The target is an antibiotic biosynthesis monooxygenase from Novosphingobium, possibly just one domain of it.

Target sequence: MHPVFVTLELHFAPGTMETFLTQLPGILEETRRTDGFVAISAHRHHEDADRLILSEQWHSALAYQTYLQSRIVSGLFTDLSKLLVAEPRIDIWQPAHLTVTAPVD

Starting nanobody, numbered sequentially along the chain: QVQLVESGGGLVQAGASLRLSCAASGSFLPGAIAVMGWYRQAPGKQRELVAAILLDDGETNYADSVKGRFTISRDRAKNMVYLQMNSLKPEDTAVYYCNFVQTRGRFISSSWGQGTQVTVSS

A model of the two together, with the target as the first chain:
Amino acid sequence: MHPVFVTLELHFAPGTMETFLTQLPGILEETRRTDGFVAISAHRHHEDADRLILSEQWHSALAYQTYLQSRIVSGLFTDLSKLLVAEPRIDIWQPAHLTVTAPVD
Amino acid sequence: QVQLVESGGGLVQAGASLRLSCAASGSFLPGAIAVMGWYRQAPGKQRELVAAILLDDGETNYADSVKGRFTISRDRAKNMVYLQMNSLKPEDTAVYYCNFVQTRGRFISSSWGQGTQVTVSS
Repeated sequence: MHPVFVTLELHFAPGTMETFLTQLPGILEETRRTDGFVAISAHRHHEDADRLILSEQWHSALAYQTYLQSRIVSGLFTDLSKLLVAEPRIDIWQPAHLTVTAPVD
Repeated sequence: QVQLVESGGGLVQAGASLRLSCAASGSFLPGAIAVMGWYRQAPGKQRELVAAILLDDGETNYADSVKGRFTISRDRAKNMVYLQMNSLKPEDTAVYYCNFVQTRGRFISSSWGQGTQVTVSS
């Protein structure tokens, strides 16, 4: 079992990101209960108001890919694609085993 | 695109075993993360995951309803995936579909076979 970090980059059509963000908490209730899920966070692009990144941690690439396939089968991924101007970009990363944090006061 | 051909379905009695095979061919994306798996669909129900295997390292995942009875395996040299189904029950009756998913960056591809019928009589 090899933990992975996943980035999902989304580029929304004007005005559609808020539609997605309104739905996202409900979508993530199912995601958080999926075998192998660890964590997810969302970040808006600092300058481009229509760009969003989801940063995800999963216990394995298989767990993530199985989850992704379930969302394709359910039609959720197709529904998401209707809000975008480009196809989603998914990258799956393995640990490089280096973490550095600011000093503790 | 990847094409998938299933075989091995049939009619069996409860408690019997069956082995499904799936052959994959076509254009594989170098460097992509690829998963093969089996889904099933009974009449009037949604298609559900049965088992999946990560082709690179052989990690497997199973639906709770088949754990301990079904085993997925792969032959990387032949691009084959197998589902060994033991202790079959009438509720395992369904059309079984082979699935291939590959992802690399913006390229996301999901392919399905035509399906093979498994019928388990009581």

All structures and outcomes here were computed by prediction, and none was measured in an assay.

## Variant 1: N61T and G105V

The binder's Asn61, in CDR2, lay against target Leu62, while Gly105, in CDR3, shared a backbone-to-backbone hydrogen bond with target Ile90. The N61T/G105V variant was predicted to bind less strongly than the incumbent, the best design so far and here the starting nanobody.

No reliable pose emerged. Glycine allows backbone angles that valine resists, so the pairing with Ile90 may have suffered, although N61T could also have been responsible.

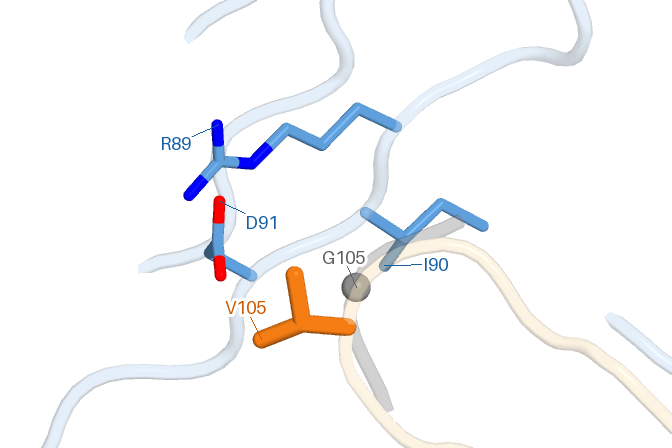
G105V near target Arg89, Ile90 and Asp91, with the old side chain in gray, the new one in orange and target residues in blue. Only one of the repeated predictions is pictured each time, with dashes for its possible hydrogen bonds; the description keeps to bonds found in a majority of the models.

## Variant 2: I33M and A34Q

In CDR1, Ile33 touched target Gln65 and Ile92 and hydrogen-bonded to Gln65 through its backbone. Ala34 only grazed Gln65. With I33M and A34Q, predicted binding stayed about where it was, and the incumbent remained.

Met33 kept both neighbors and reached target Ala61, but the backbone bond was absent. Gln34 found no consistent partner. The added contact may have offset the lost bond.

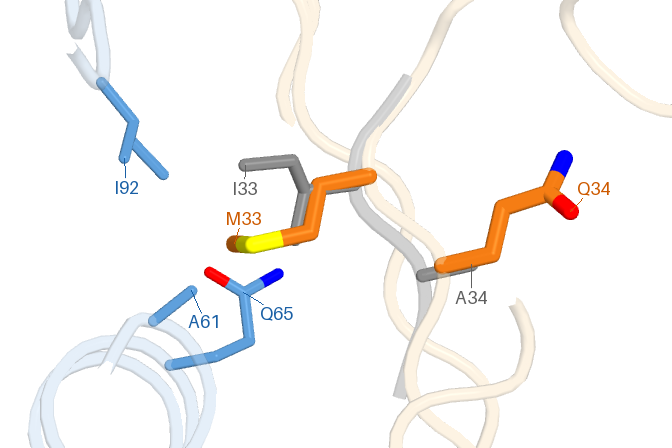
I33M and A34Q beside target Ala61, Gln65 and Ile92.

## Variant 3: L54Y

The binder's Leu54, in CDR2, rested on Leu62 of a target helix. L54Y severely undermined the modelled interaction and was discarded.

The variant could not be placed with confidence. A rigid aromatic ring plausibly fitted poorly where two leucines had met.

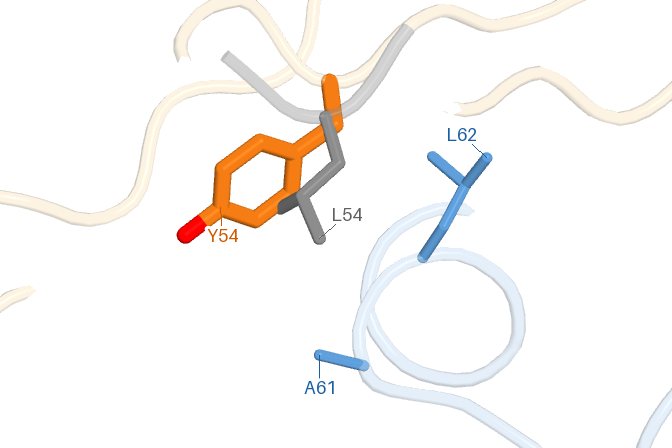
L54Y with target Ala61 and Leu62.

## Variant 4: E59T and T60M

In CDR2, Glu59 hydrogen-bonded to target Ser60 and leaned on Leu62, which the binder's Thr60 only brushed. Checked in silico, E59T with T60M looked like a downgrade, so neither was kept.

The binding arrangement was uncertain. Threonine is shorter than glutamate and uncharged, so it may have failed to reach Ser60, but its effect could not be separated from that of T60M.

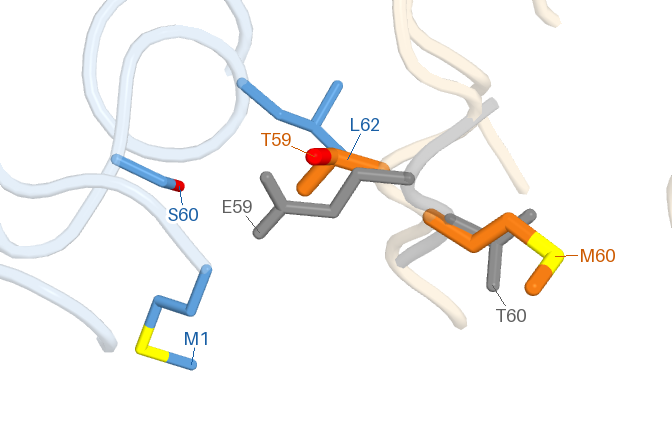
E59T and T60M, overlaid on the earlier design's pose, near target Met1, Ser60 and Leu62.

## Variant 5: G105Y and R106L

The binder's Gly105 paired with the backbone of target Ile90. Arg106 hydrogen-bonded to the backbone of target Glu87 and lay along Arg89, despite their shared positive charge. The G105Y/R106L variant was expected to bind less strongly and was dropped.

It gave no trustworthy pose. Leucine removed the like-charge pairing, but also the side chain's ability to donate a hydrogen bond. Both variants that replaced Gly105 fared worse, which suggested a need for glycine, though each carried a second edit.

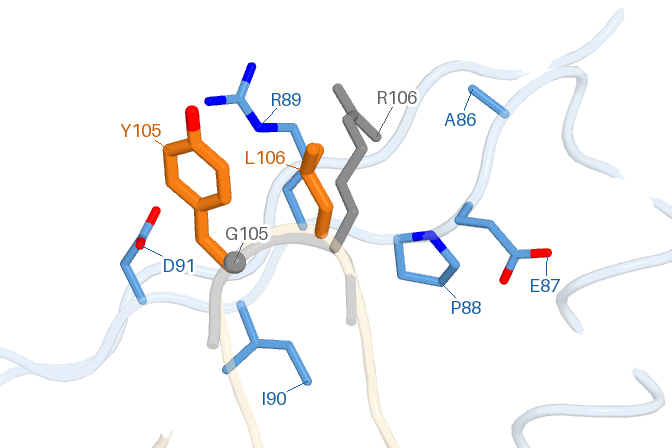
G105Y and R106L along the target stretch from Ala86 to Asp91.

## Variant 6: I33T and L54E

The binder's Ile33 contacted target Gln65 and Ile92, and Leu54 contacted Leu62. When it came to I33T with L54E, computed binding was essentially unchanged, and the incumbent stood.

Thr33 preserved both contacts and the backbone bond to Gln65, perhaps because it branches like isoleucine. Glu54 kept only a faint contact with Leu62, and the binder's Asn99 lost its hydrogen bond to target Gln69. The contacts did not explain why these losses cost so little.

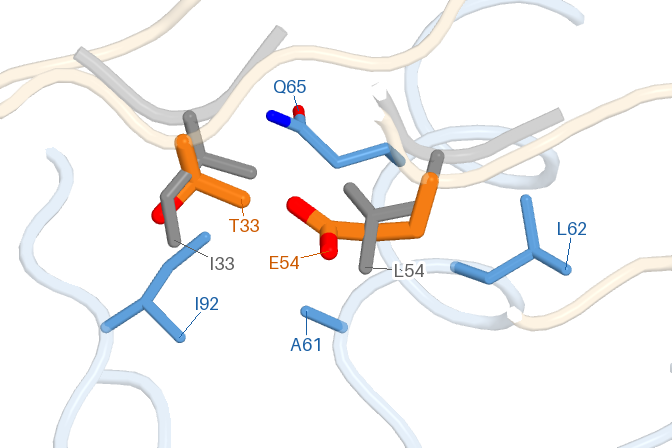
I33T and L54E among target Ala61, Leu62, Gln65 and Ile92.

## Variant 7: I53V

The binder's Ile53, in CDR2, made only marginal contact with target Leu62. I53V left the predicted interaction undisturbed and was not adopted.

Val53 was just as peripheral. Removing one carbon from a side chain so little involved presumably changed nothing the target could sense.

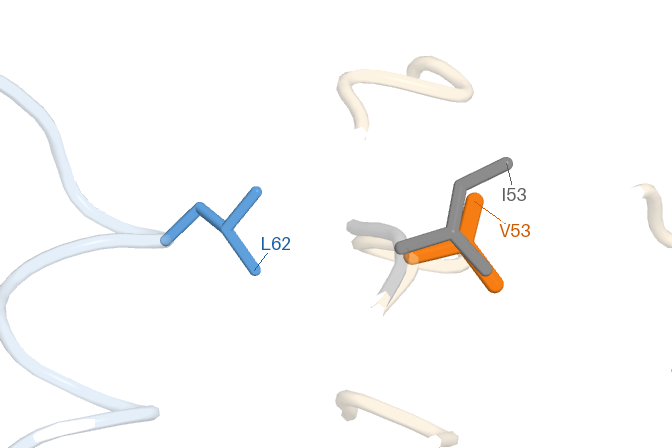
I53V near target Leu62.

## Variant 8: I108K

In CDR3, Ile108 sat against two nonpolar target residues, Phe77 on a helix and Ile90 on a strand. In the model, I108K looked like a step down, and Ile108 stayed.

The prediction settled on no dependable pose. Lysine's compact charged tip may have been hard to accommodate on this oily patch.

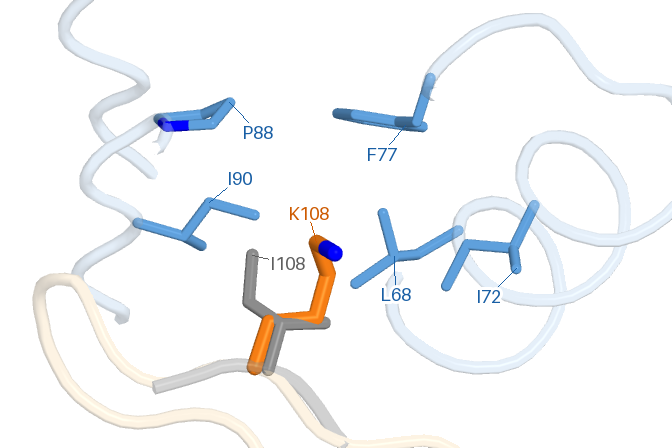
I108K with target Leu68, Ile72, Phe77, Pro88 and Ile90.

## Variant 9: I33V and L54R

The binder's Ile33 lay on target Gln65 and Ile92, and Leu54 on Leu62. The I33V/L54R variant was predicted to bind more weakly and was set aside.

Its placement was unresolved. Since threonine, similar in shape to valine, had held the contacts at position 33, the long, positive Arg54 was the likelier cause, though this was not isolated.

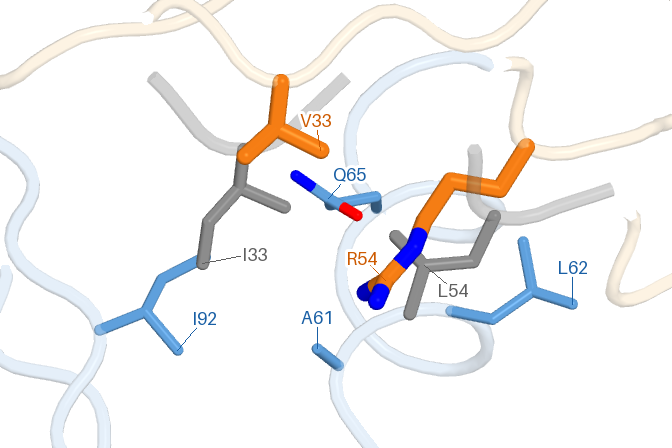
I33V and L54R near target Ala61, Leu62, Gln65 and Ile92.

## Variant 10: V35I

The binder's Val35, in CDR1, nestled against target Leu62 and Gln65. With V35I, modelled binding got worse, so valine was retained.

No convincing complex formed. The edit added just one carbon, which suggested that there was little spare room against the helix.

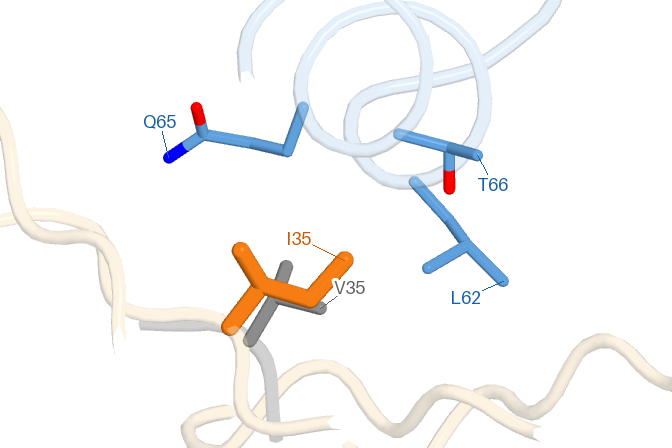
V35I facing target Leu62, Gln65 and Thr66.

## Variant 11: L54I

The binder's Leu54 touched target Leu62. L54I weakened the predicted interaction, and the incumbent was kept.

The pose was again unreliable. Isoleucine matches leucine in size and greasiness but branches closer to the backbone. Shape may therefore have mattered more than hydrophobicity: glutamate, slim near the backbone and of moderate size, had been tolerated alongside I33T, whereas variants with the larger tyrosine and arginine had not.

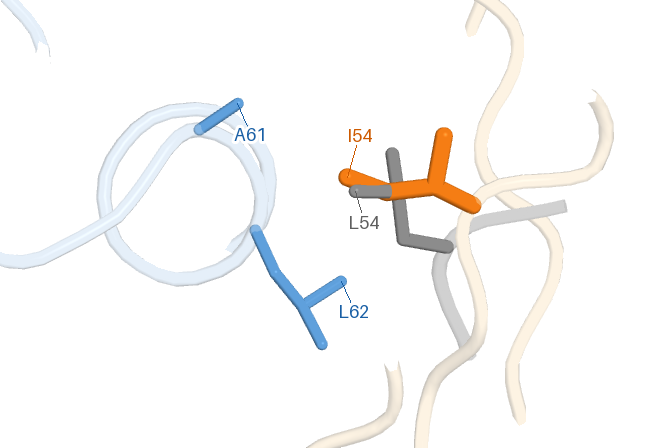
L54I beside target Ala61 and Leu62.

## Variant 12: I108R

The binder's Ile108 bridged target Phe77 and Ile90. Checked computationally, I108R looked like a wash and was not carried forward.

Arg108 left both partners and only skimmed target Ile72, while the binder's Ile33 lost its backbone bond to Gln65. The contacts did not explain why arginine was tolerated when lysine was not, but positive charge alone evidently could not account for the lysine result.

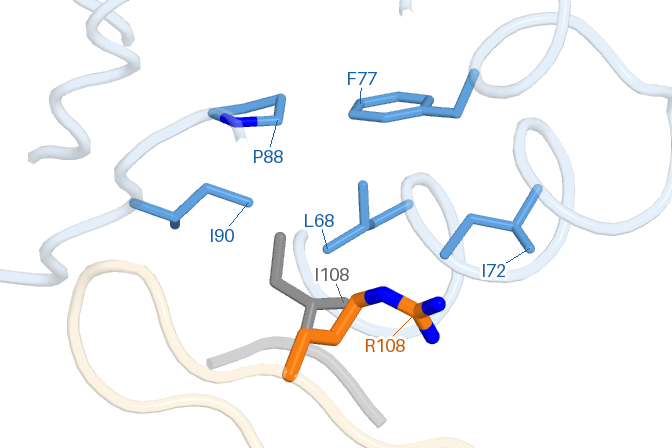
I108R among target Leu68, Ile72, Phe77, Pro88 and Ile90.

## Variant 13: I108V and S110D

In CDR3, Ile108 touched target Phe77 and Ile90, and Ser110 hydrogen-bonded to Gln69. The I108V/S110D variant was predicted to bind far more strongly and became the incumbent.

Val108 held on to Phe77 but gave up Ile90. Asp110 kept the bond to Gln69 and also pressed against that residue. A carboxylate is a good acceptor for a glutamine's amide hydrogens, and the smaller valine may have let the loop settle closer. Neither edit was tried alone, so the credit belonged to the pair.

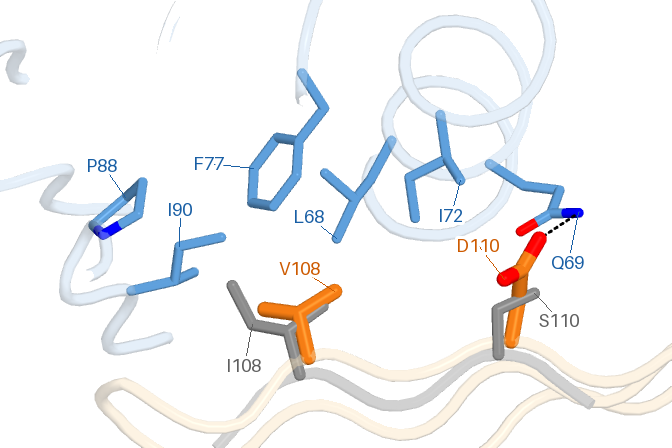
I108V and S110D with target Leu68, Gln69, Ile72, Phe77, Pro88 and Ile90.

## Variant 14: T103N

In the new incumbent, Thr103 of CDR3 hydrogen-bonded to target Gln65 and touched Ile90. With T103N, predicted binding got better, and the edit joined I108V and S110D.

Asn103 maintained the bond to Gln65 and traded Ile90 for target Leu68. Its amide reaches farther than threonine's hydroxyl and can both donate and accept hydrogen bonds, which may have given better geometry against the helix.

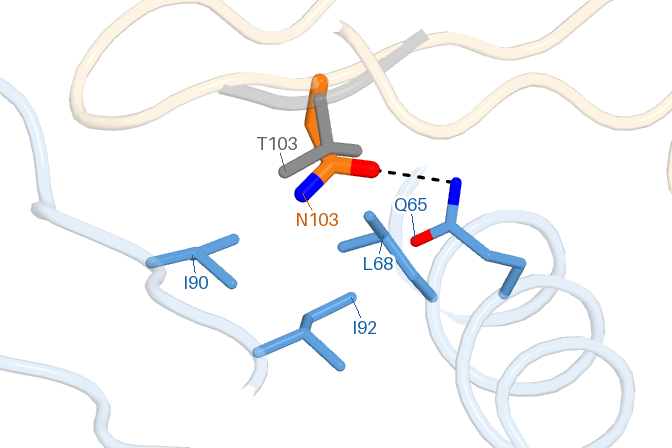
T103N near target Gln65, Leu68, Ile90 and Ile92.

## Variant 15: N61W

The binder's Asn61 lay against target Leu62. N61W undermined the computed interaction and was rejected.

Trp61 kept that contact and added a hydrogen bond to target Asp35, while the binder's framework Leu49 reached target Thr66. These extra contacts did not explain the decline. The large ring may have shifted the binder into a poorer overall fit.

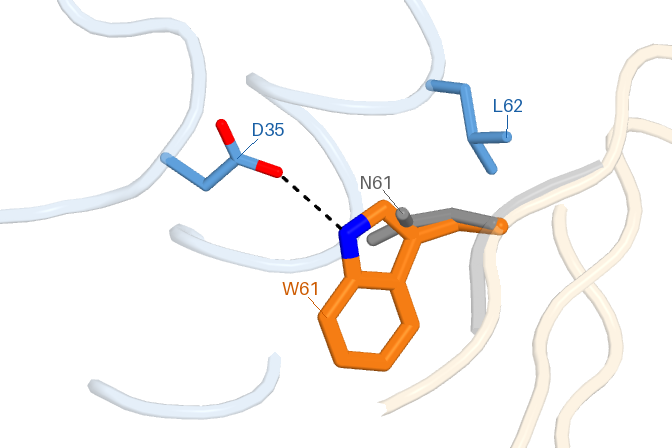
N61W with target Asp35 and Leu62.

## Variant 16: D110L

The binder's Asp110 both touched and hydrogen-bonded to target Gln69. In silico, D110L looked like a major downgrade, so aspartate stayed.

Leu110 contacted Gln69 and Ile72 but could not make the side-chain hydrogen bond. Elsewhere on the binder, Tyr39 gained contact and a hydrogen bond with Gln69, and Asn99 exchanged close contact with Gln69 for a hydrogen bond. These did not compensate, which suggested that a polar partner at position 110 was particularly valuable.

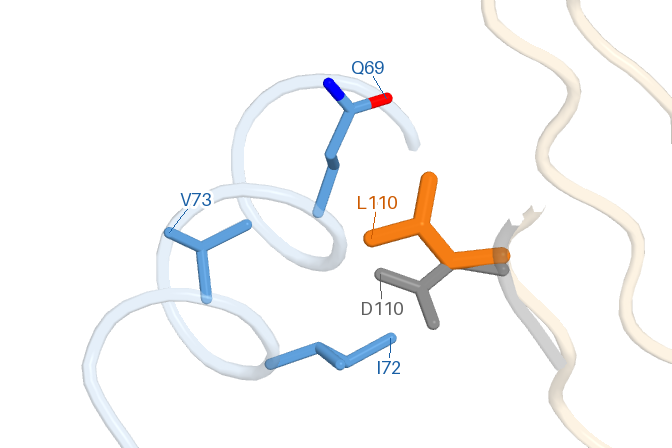
D110L beside target Gln69, Ile72 and Val73.

## Variant 17: V101L

The binder's Val101, in CDR3, touched only target Gln69. The V101L variant was predicted to bind more strongly and became the incumbent.

Leu101 spanned target Gln65, Leu68 and Gln69. The binder's Asn99 regained its hydrogen bond to Gln69, while Asn103 lost contact with Leu68. The longer side chain probably filled space along the helix that valine could not reach.

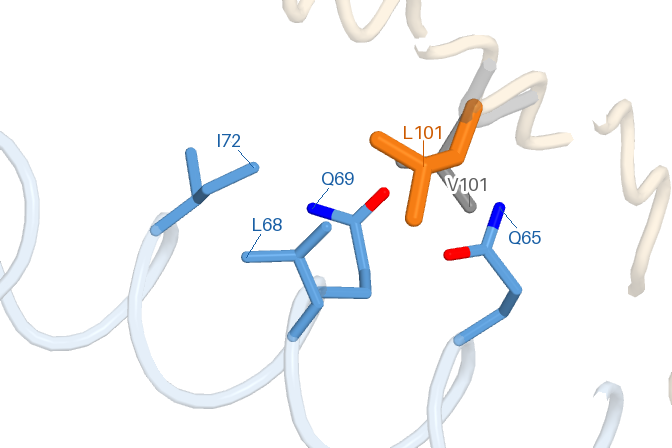
V101L against target Gln65, Leu68, Gln69 and Ile72.

## The final design and the target's preferences

The best design carried V101L, T103N, I108V and S110D, all in CDR3. It was predicted to bind far better than the start, with a confidently modelled interface.

Final sequence: QVQLVESGGGLVQAGASLRLSCAASGSFLPGAIAVMGWYRQAPGKQRELVAAILLDDGETNYADSVKGRFTISRDRAKNMVYLQMNSLKPEDTAVYYCNFLQNRGRFVSDSWGQGTQVTVSS

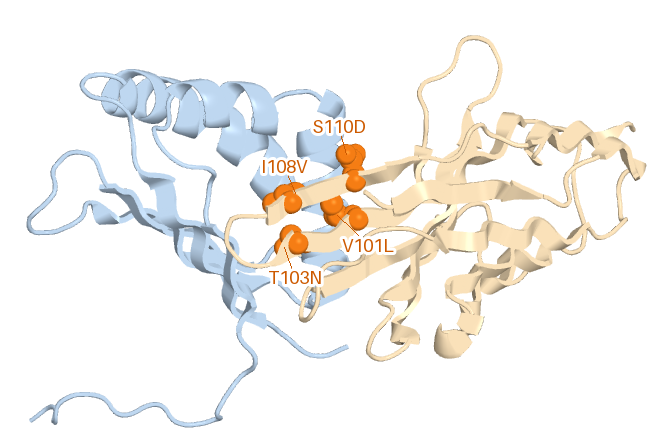
The whole final complex, with the target in pale blue, the binder in pale orange and the side chains that differ from the start as orange spheres.

The predictions favored a binder that gripped the target helix bearing Leu62, Gln65, Leu68 and Gln69. The two glutamines called for hydrogen-bonding partners: the binder's Asn103 and the backbone of Ile33 for Gln65, and Asn99 and Asp110 for Gln69. Between them, leucine suited binder position 101, with Val108 on target Phe77 and the framework's Trp112 against Gln69 nearby.

Around target Leu62, the models preferred the original binder residues: Val35, Leu54, Asn61 and Glu59, the last also bonding to target Ser60. At the target's strand, they supported keeping Gly105 paired with Ile90 and Arg106 bonded to the neighboring Glu87 backbone, although the evidence for positions 59, 105 and 106 came only from paired edits. Binder positions 33, 34 and 53 appeared more forgiving.

The predictions argued against extra bulk at binder positions 35, 54 and 61, isoleucine at 54, lysine at 108 and, especially, leucine in place of Asp110. They favored close-fitting side chains and well-placed polar partners over simply adding contacts.